# Shaping a nanobody against a DUF5655 domain-containing protein

The target is a DUF5655 domain-containing protein from Eubacteriales.

Target sequence: MEVKGAQIERTEDGAVNDLSVDLFFMKQPELLPLYLEIERAVRDRLGDFEVVVQKSQITWKGPGSFAALWLPRWKRPDGRIYVGLSFFLEFQVESPRIPYSTEPYPNRWTHHTSVADLGELDEELMGWLYLSKEFSGRRRRRKS

Starting nanobody, numbered sequentially like the target: EVQLVESGGGLVQAGGSLRLSCVASGIIISRYPMAWYRQPPGNERDWVATIYGDTTEYADSVKGRFTVSRDNAKNTLYLQMNSLEPEDTATYYCWDPRHAIWGQGTLVTVSS

The two are predicted to dock like this:
């Protein structure tokens, strides 16, 4: 039926007037196929989620927001193009693949990494995304 | 099978104009973002322009001089290049990012 990432329009949800994933990549169209592979792989492994396209990022929402995808803000040492990926855990993880993490709220750590190909979307990163999606469900239940 | 075939390249004097065409088969180009890239001799491919629906975007170096458009009835993407400069010399490619399909390229040479 509908491709979720390409068909979402969310002007009333605080999302900026960005009609689709395709529009998000208009100035860097070489990243679109990589993004689509990442989205498909995560959806295949972790189940369905809503894709919300905003001005500066694409947000994935299961029970709540569990990941953000963004356009590159720095060059990787290997020179490869990539899609930026952020996820949220109740604790800080330390890894060479996570150059930045912050704790904007008590017990909510935002981690930033990058994905240049599907091989980098390995069991470790999938595990972190799984935990992030589970964490979003605990936050969601508290607010319902 | 998706194919993209560029044409319209050639030799032109600085200040001149060319229109490139990219004929698509195997997809309906009006449904997807389509892009133009160029590869100057000895350099990497650089993004030039993207069109999706009624939205267009351009690299700063070509904005105001180049126009991307399409003819849906002919399933053809166009790049109108005006006020050409020697720095625009490159092989120009059309690209379908959704399917990761490149055309074969068409050479544009701008003489001073």
């Amino acid at each position: 039926m509908e491709v979720k990432g390409a068909q979402i329009e969310r002007t009333e949800d605080g999302a900026v007037n960005d009609l689709s994933v395709d529009l998000f990549f208009m100035k860097q169209p070489e990243l679109l196929p990589l993004y689509l592979e990442i989205e498909r792989a995560v959806r295949d492994r972790l189940g369905d989620f809503e894709v919300v396209v905003q001005k500066s990022q694409i947000t994935w929402k299961g029970p709540g927001s569990f990941a953000a995808l963004w356009l590159p803000r720095w060059k990787r040492p290997d020179g490869r193009i990539y899609v930026g990926l952020s996820f949220f855990l109740e604790f800080q993880v330390e890894s060479p693949r996570i150059p930045y993490s912050t704790e904007p709220y008590p017990n909510r750590w935002t981690h930033h990494t990058s994905v240049a190909d599907l091989g980098e979307l390995d069991e470790e990163l999938m595990g972190w995304l799984y935990l992030s999606k589970e964490f979003s469900g605990r936050r969601r239940r508290r607010k319902s | 099978e998706v194919q993209l075939v560029e044409s319209g390249g050639g030799l032109v004097q600085a200040g001149g104009s060319l229109r490139l065409s990219c004929v698509a088969s195997g997809i309906i180009i009006s449904r997807y973002p389509m892009a133009w890239y160029r590869q100057p001799p000895g350099n990497e491919r650089d993004w030039v322009a993207t069109i999706y629906g009624d939205t267009t975007e351009y690299a700063d170096s070509v904005k105001g001089r180049f126009t991307v458009s399409r003819d849906n009835a002919k399933n053809t993407l166009y790049l109108q290049m005006n006020s050409l400069e020697p720095e625009d010399t490159a092989t120009y490619y059309c690209w379908d990012p959704r399917h990761a399909i490149w055309g074969q390229g068409t050479l544009v040479t701008v003489s001073s």

Every structure and binding outcome here is computed, and none has been measured.

## CDR1 beside target D22 and M26

Round 1 makes the substitution P33I in the nanobody's CDR1, and the modelled interface improves. Proline rests against target D22, while isoleucine keeps that contact and also reaches target M26. A branched hydrocarbon suits methionine's flexible, nonpolar side chain, and the added packing probably outweighs the hydrogen bond that binder Y52 loses with target D22. This design becomes the reference, the best so far and the basis for further substitutions.

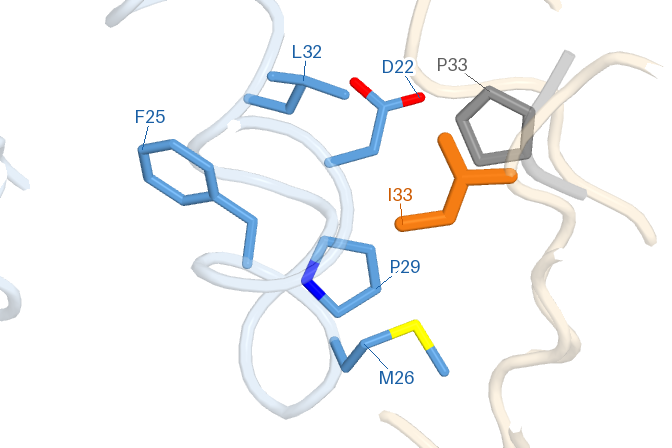
P33I near target D22, M26 and L32, with the old side chain in gray, the new one in orange and target residues in blue. In every panel, a dashed line is a polar contact in that particular model; some don't hold up in repeat predictions, and the text doesn't count them.

## The loops and strands around target M26 to L32

Round 2 pairs E57Y in CDR2 with P97F in CDR3, and the predicted effect is strongly negative. In the reference, binder E57 lies against target M26 and K27, and binder P97 against target P29 and L32. The variant cannot be placed on the target with confidence, so its contacts are unknown. Either aromatic ring might be too bulky, but the pair cannot show which is responsible. Neither is kept.

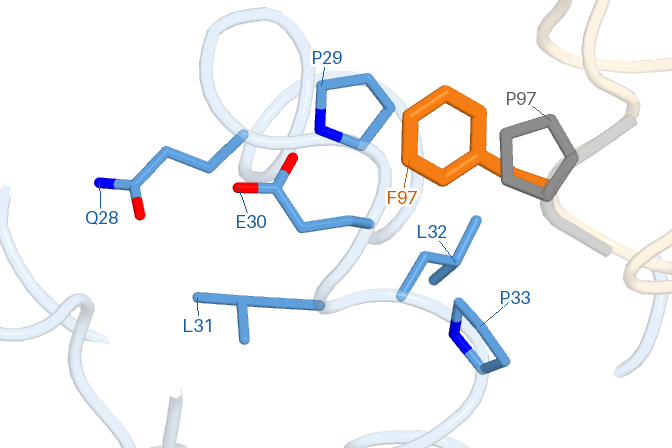
P97F near target P29, L32 and P33, with the variant laid onto the earlier design's pose.

In round 3, E57H is predicted to diminish binding. Histidine touches the same target residues as glutamate, M26 and K27, so the likely difference is charge. Glutamate complements lysine, and in the starting design the two form a salt bridge. A mostly neutral histidine offers no such attraction, and the reference retains E57.

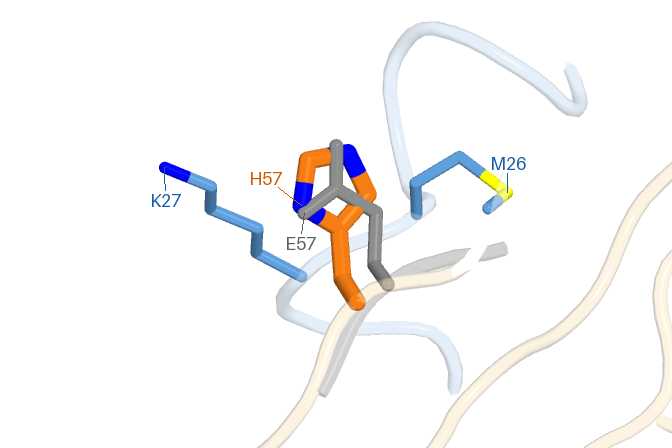
E57H beside target M26 and K27.

Round 4 combines Y32F in CDR1 with Y52D in CDR2, and the modelled interaction gets much weaker. Binder position 32 has no lasting target contact with either ring. Binder Y52, however, lies across target L19, D22, L23 and M26. Aspartate still meets L23 and M26, but loses L19 and brings its negative charge close to D22. Repulsion is a plausible cause, though this round does not separate the substitutions. Both are dropped.

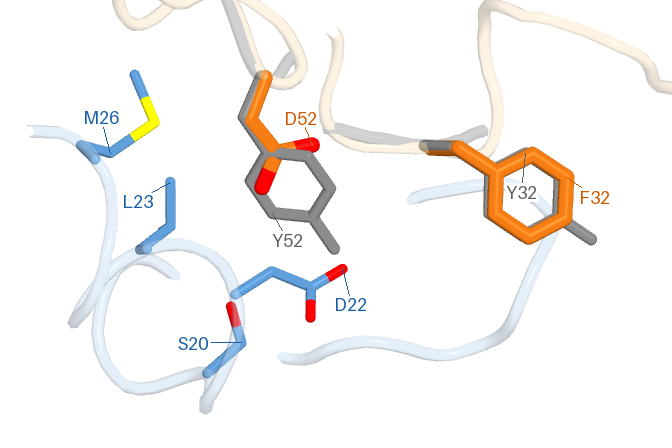
Y52D and Y32F with target D22, L23 and M26, the old binder laid onto the new pose.

With Y32L and T50Q in round 5, the modelled interface deteriorates sharply. Binder Y32 has no stable partner on the target, whereas T50 in CDR2 both nestles against target M26 and hydrogen bonds to its backbone. Glutamine can also form hydrogen bonds, but may be too long for this spot. The variant yields no reliable pose in which to check that idea, and Y32L could contribute. The reference stands.

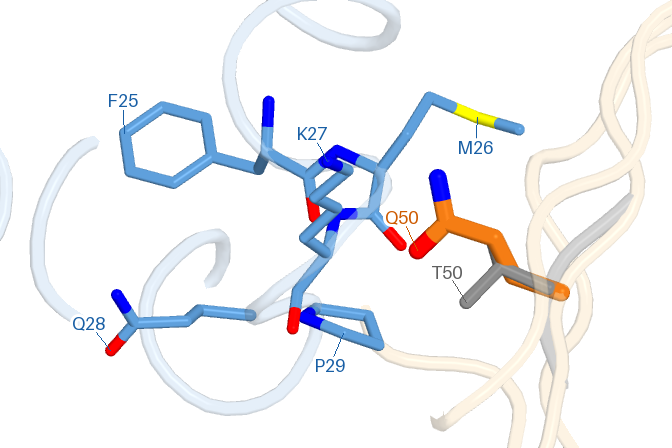
T50Q near target M26, K27 and P29, with the variant laid onto the earlier design's pose.

## CDR3 and the CDR2 face over target L23

Round 6 tries H99N in CDR3, and the predicted effect is neutral. Neither histidine nor asparagine holds a contact with the target. The neighbouring binder R98 picks up packing against target L32, but without an evident benefit, so H99 stays.

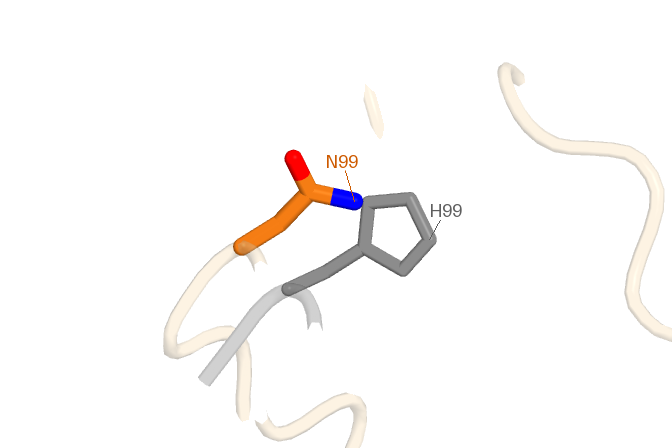
H99N, with no target residue close enough to be drawn.

Round 7 brings Y32S together with Y52L, and the modelled interaction gets stronger. Serine at binder position 32 remains clear of the target. Leucine at 52 gives up tyrosine's contact with target L19 but still covers D22, L23 and M26, and binder I33 now extends to target L32.

A compact, uncharged side chain suits the nonpolar surface of target L23 and M26, and it may let the neighbouring loop settle more closely. Serine could also influence that loop indirectly, so the credit belongs to the pair. Both substitutions join P33I in the new reference.

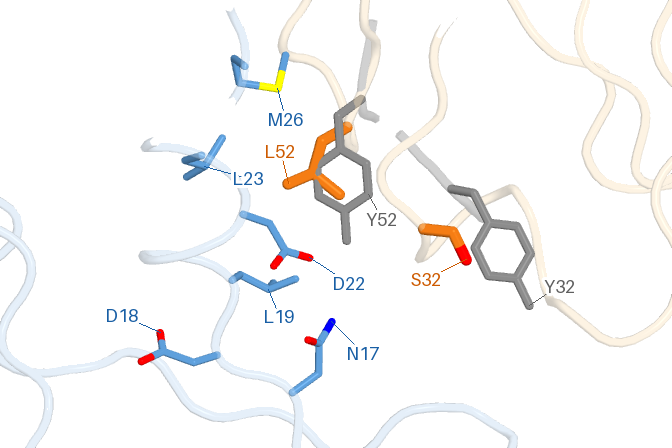
Y52L and Y32S, with target L19, D22, L23 and M26.

In round 8, T55S in CDR2 and H99N leave the modelled interface about as good as before. Binder T55 leans on target L23 and M26, while serine, lacking threonine's methyl group, only grazes them. Binder position 99 again stays out of contact. The thinner packing has no apparent cost in this pair, but with no gain either, the reference is unchanged.

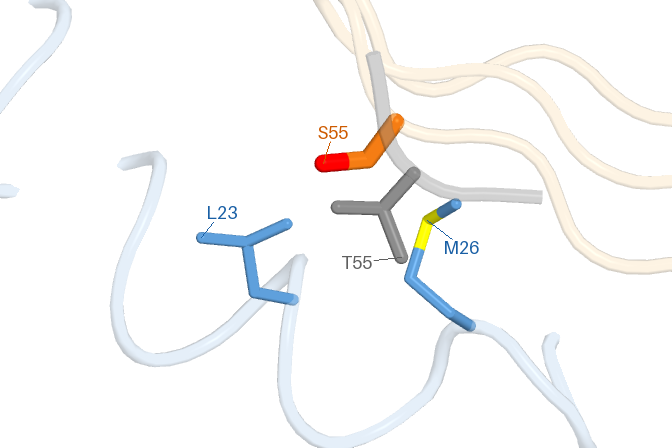
T55S beside target L23 and M26.

## The CDR3 contact with target P29 and L32

Round 9 tests P97A, and the predicted effect is negative. The binder's proline ring sits against target P29 and L32, whereas alanine's lone methyl only brushes P29, L32 and P33. The smaller residue probably leaves this nonpolar patch underfilled, and it may also loosen CDR3 by removing proline's backbone constraint. P97 is retained.

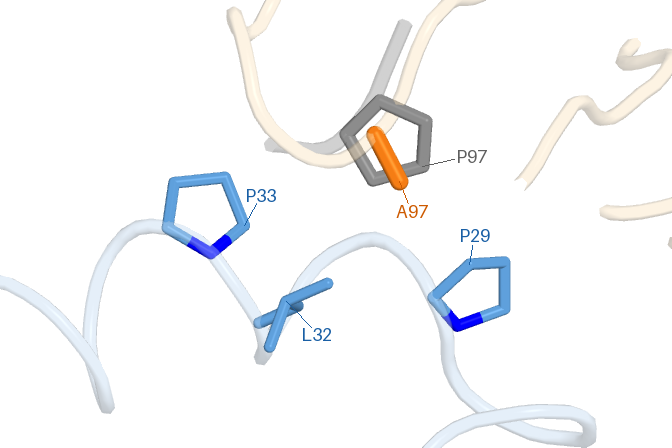
P97A beside target P29, L32 and P33.

Round 10 returns to H99N, now on the reference carrying S32 and L52, and predicted binding holds level. As before, neither side chain at binder position 99 engages the target, which fits the indifference to this swap. It is not adopted.

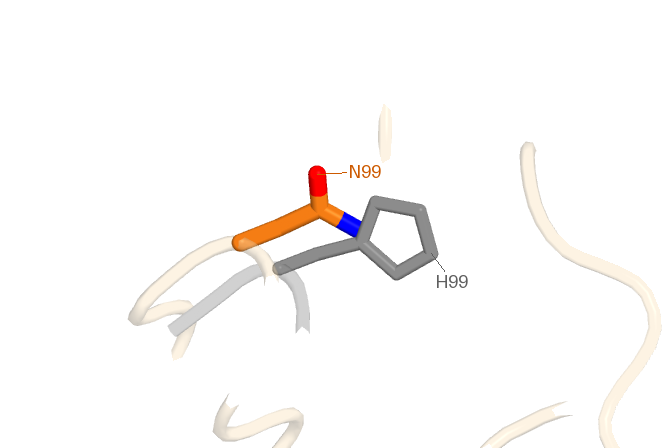
H99N, with no target residue near enough to appear.

When round 11 combines T55S and P97A, the modelled interface deteriorates. Binder S55 only skims target L23 and M26, and A97 only skims target P29, L32 and P33. Binder R98 also comes near target R10, putting positive charges close together. Since P97A is unfavorable by itself, it is the likeliest cause, and neither substitution is kept.

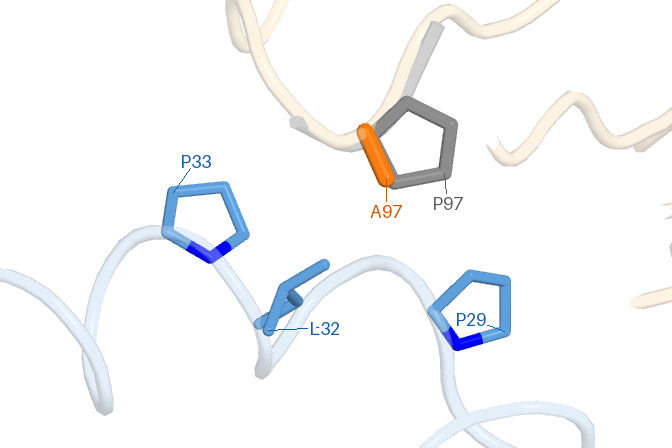
P97A with target P29, L32 and P33.

## The interface edge in CDR2 and CDR1

Round 12 isolates T55S, and the modelled interaction is essentially unchanged. Packing against target L23 and M26 again fades to a light touch. Together with round 9, this suggests that contacts differ in value: trimming binder position 55 is tolerated, while trimming 97 is costly. The reference keeps T55.

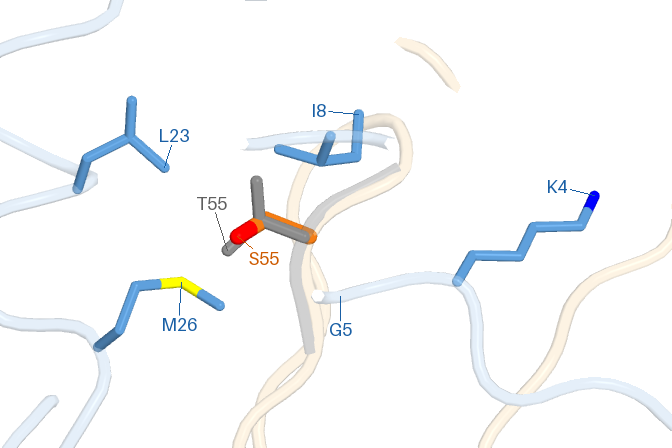
T55S near target L23 and M26, with the old binder laid onto the new pose.

Round 13 shortens a CDR1 side chain with I29V, which is predicted to neither boost nor diminish binding. Isoleucine and valine are both branched and nonpolar, and neither makes a persistent target contact here. With no interface packing at stake, the lost carbon seems to matter little. Binder I29 remains.

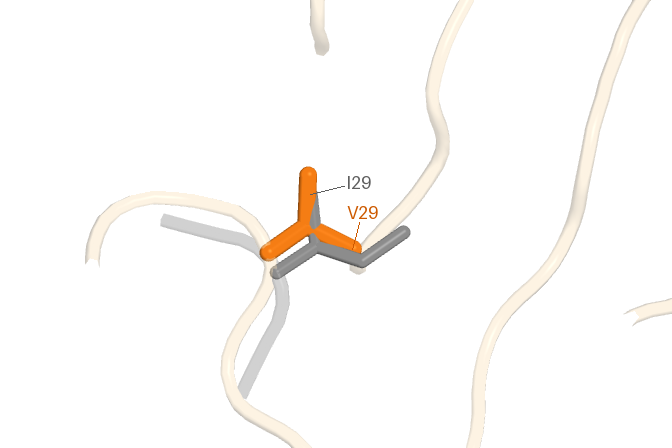
I29V, with no target residue within drawing range.

Next door, I28Y in round 14 also has a neutral predicted effect. Tyrosine offers a large ring and a hydroxyl group, but like the binder's isoleucine it finds no consistent partner on the target. It is not carried forward.

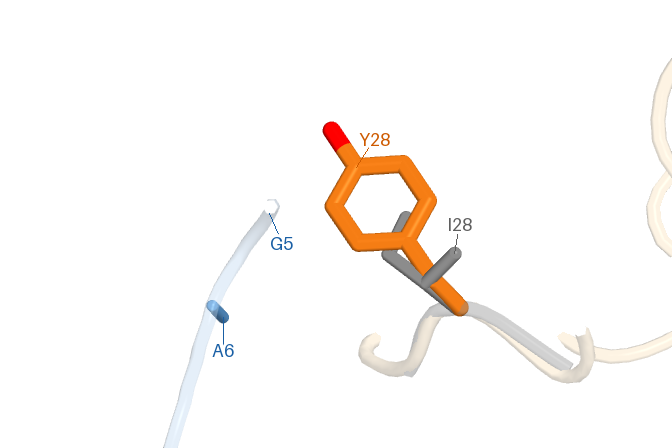
I28Y with target G5 and A6, the old binder laid onto the new pose.

## The nonpolar patches at target L32 and L23

Round 15 couples I28D with P97A, and the modelled interaction gets weaker. Binder position 28 stays uninvolved as aspartate, while A97 once more trades proline's packing on target P29 and L32 for glancing contact. The outcome resembles that of P97A alone, so there is no sign that I28D compensates. Both are set aside.

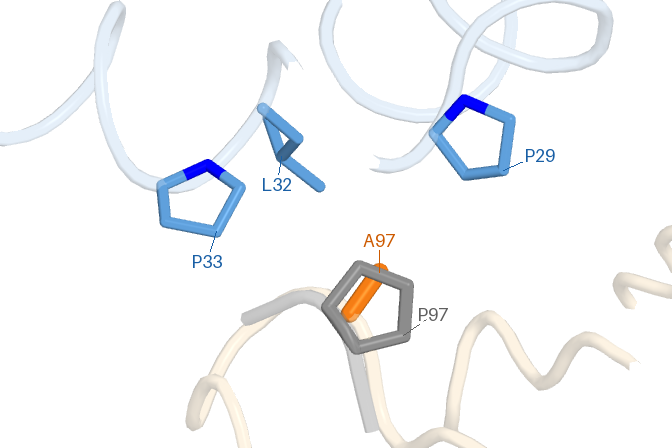
P97A next to target P29, L32 and P33.

In round 16, L52D is predicted to diminish binding severely. Leucine lies against target D22, L23 and M26. Aspartate still reaches the latter two, but places its carboxylate near that of D22, and binder I33 loses its contact with target M26.

The two side chains are similar in shape, so the penalty probably comes from putting a negative charge beside another acid and over a greasy surface. This single substitution also supports the suspicion about Y52D in round 4. L52 stays.

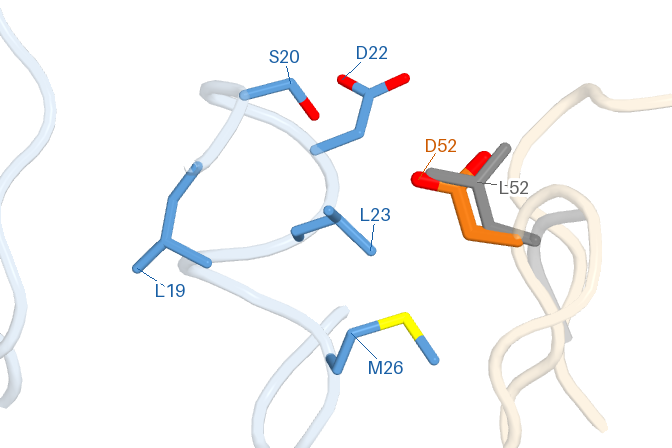
L52D among target L19, D22, L23 and M26.

Round 17 enlarges two binder residues with A35V and T55W, and the modelled interface neither improves nor deteriorates appreciably. Valine touches target P29, as alanine does. Tryptophan keeps target L23 and reaches Q7, but lets go of M26. Elsewhere, binder I33 loses target M26, and binder Y37 and P97 both lose target P29. The added bulk may be offsetting those losses, though the contacts alone do not explain the even result. The reference is kept.

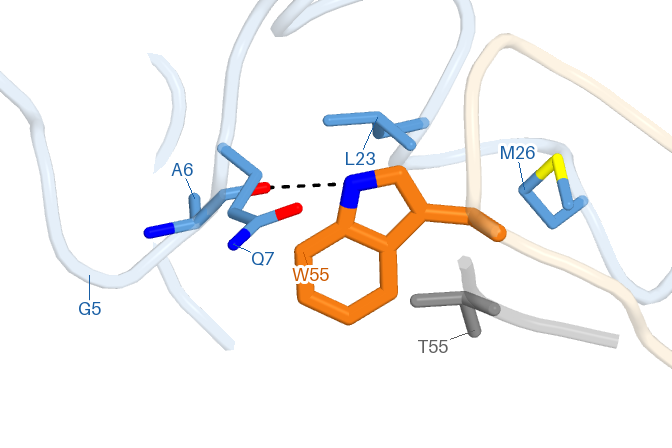
T55W near target Q7, L23 and M26.

## What this target wants from a binder

The best design overall is the reference from round 7, carrying Y32S, P33I and Y52L. Its modelled interface is confidently placed and much improved over the start.

Final nanobody: EVQLVESGGGLVQAGGSLRLSCVASGIIISRSIMAWYRQPPGNERDWVATILGDTTEYADSVKGRFTVSRDNAKNTLYLQMNSLEPEDTATYYCWDPRHAIWGQGTLVTVSS

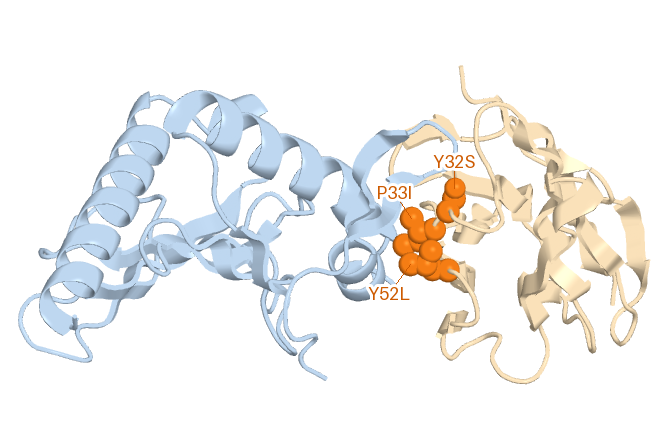
The final complex, with the target in pale blue, the binder in pale orange and side chains that differ from the start as orange spheres.

The predictions favor compact, nonpolar side chains over the largely helical surface formed by target L23, M26, P29 and L32. Isoleucine at binder position 33 spans target D22, M26 and L32. Leucine at 52 covers target D22, L23 and M26, although its advantage over tyrosine is seen only alongside Y32S. Proline at 97 fits against target P29 and L32 and fares better than alanine.

Polar groups in the model have specific partners. Binder E57 sits by target K27, where an acid is preferred to histidine. Binder T50 hydrogen bonds to the backbone of target M26, and R98 forms a salt bridge with target D22 while resting on L36. Binder Y37 hydrogen bonds to target E30 and joins A35, W47 and W95 around target P29. Y37, W47, W95 and R98 are never varied, so their importance is inferred from contacts alone.

Binder positions 28, 29 and 99 offer no predicted gain from the swaps tried, and 55 tolerates serine. Above all, the predictions argue against aspartate at 52, beside target D22. They also disfavor shrinking P97 to alanine or replacing the acid at 57, and they advise caution with bulkier residues at 50, 57 and 97, which appear in paired substitutions that leave no dependable pose.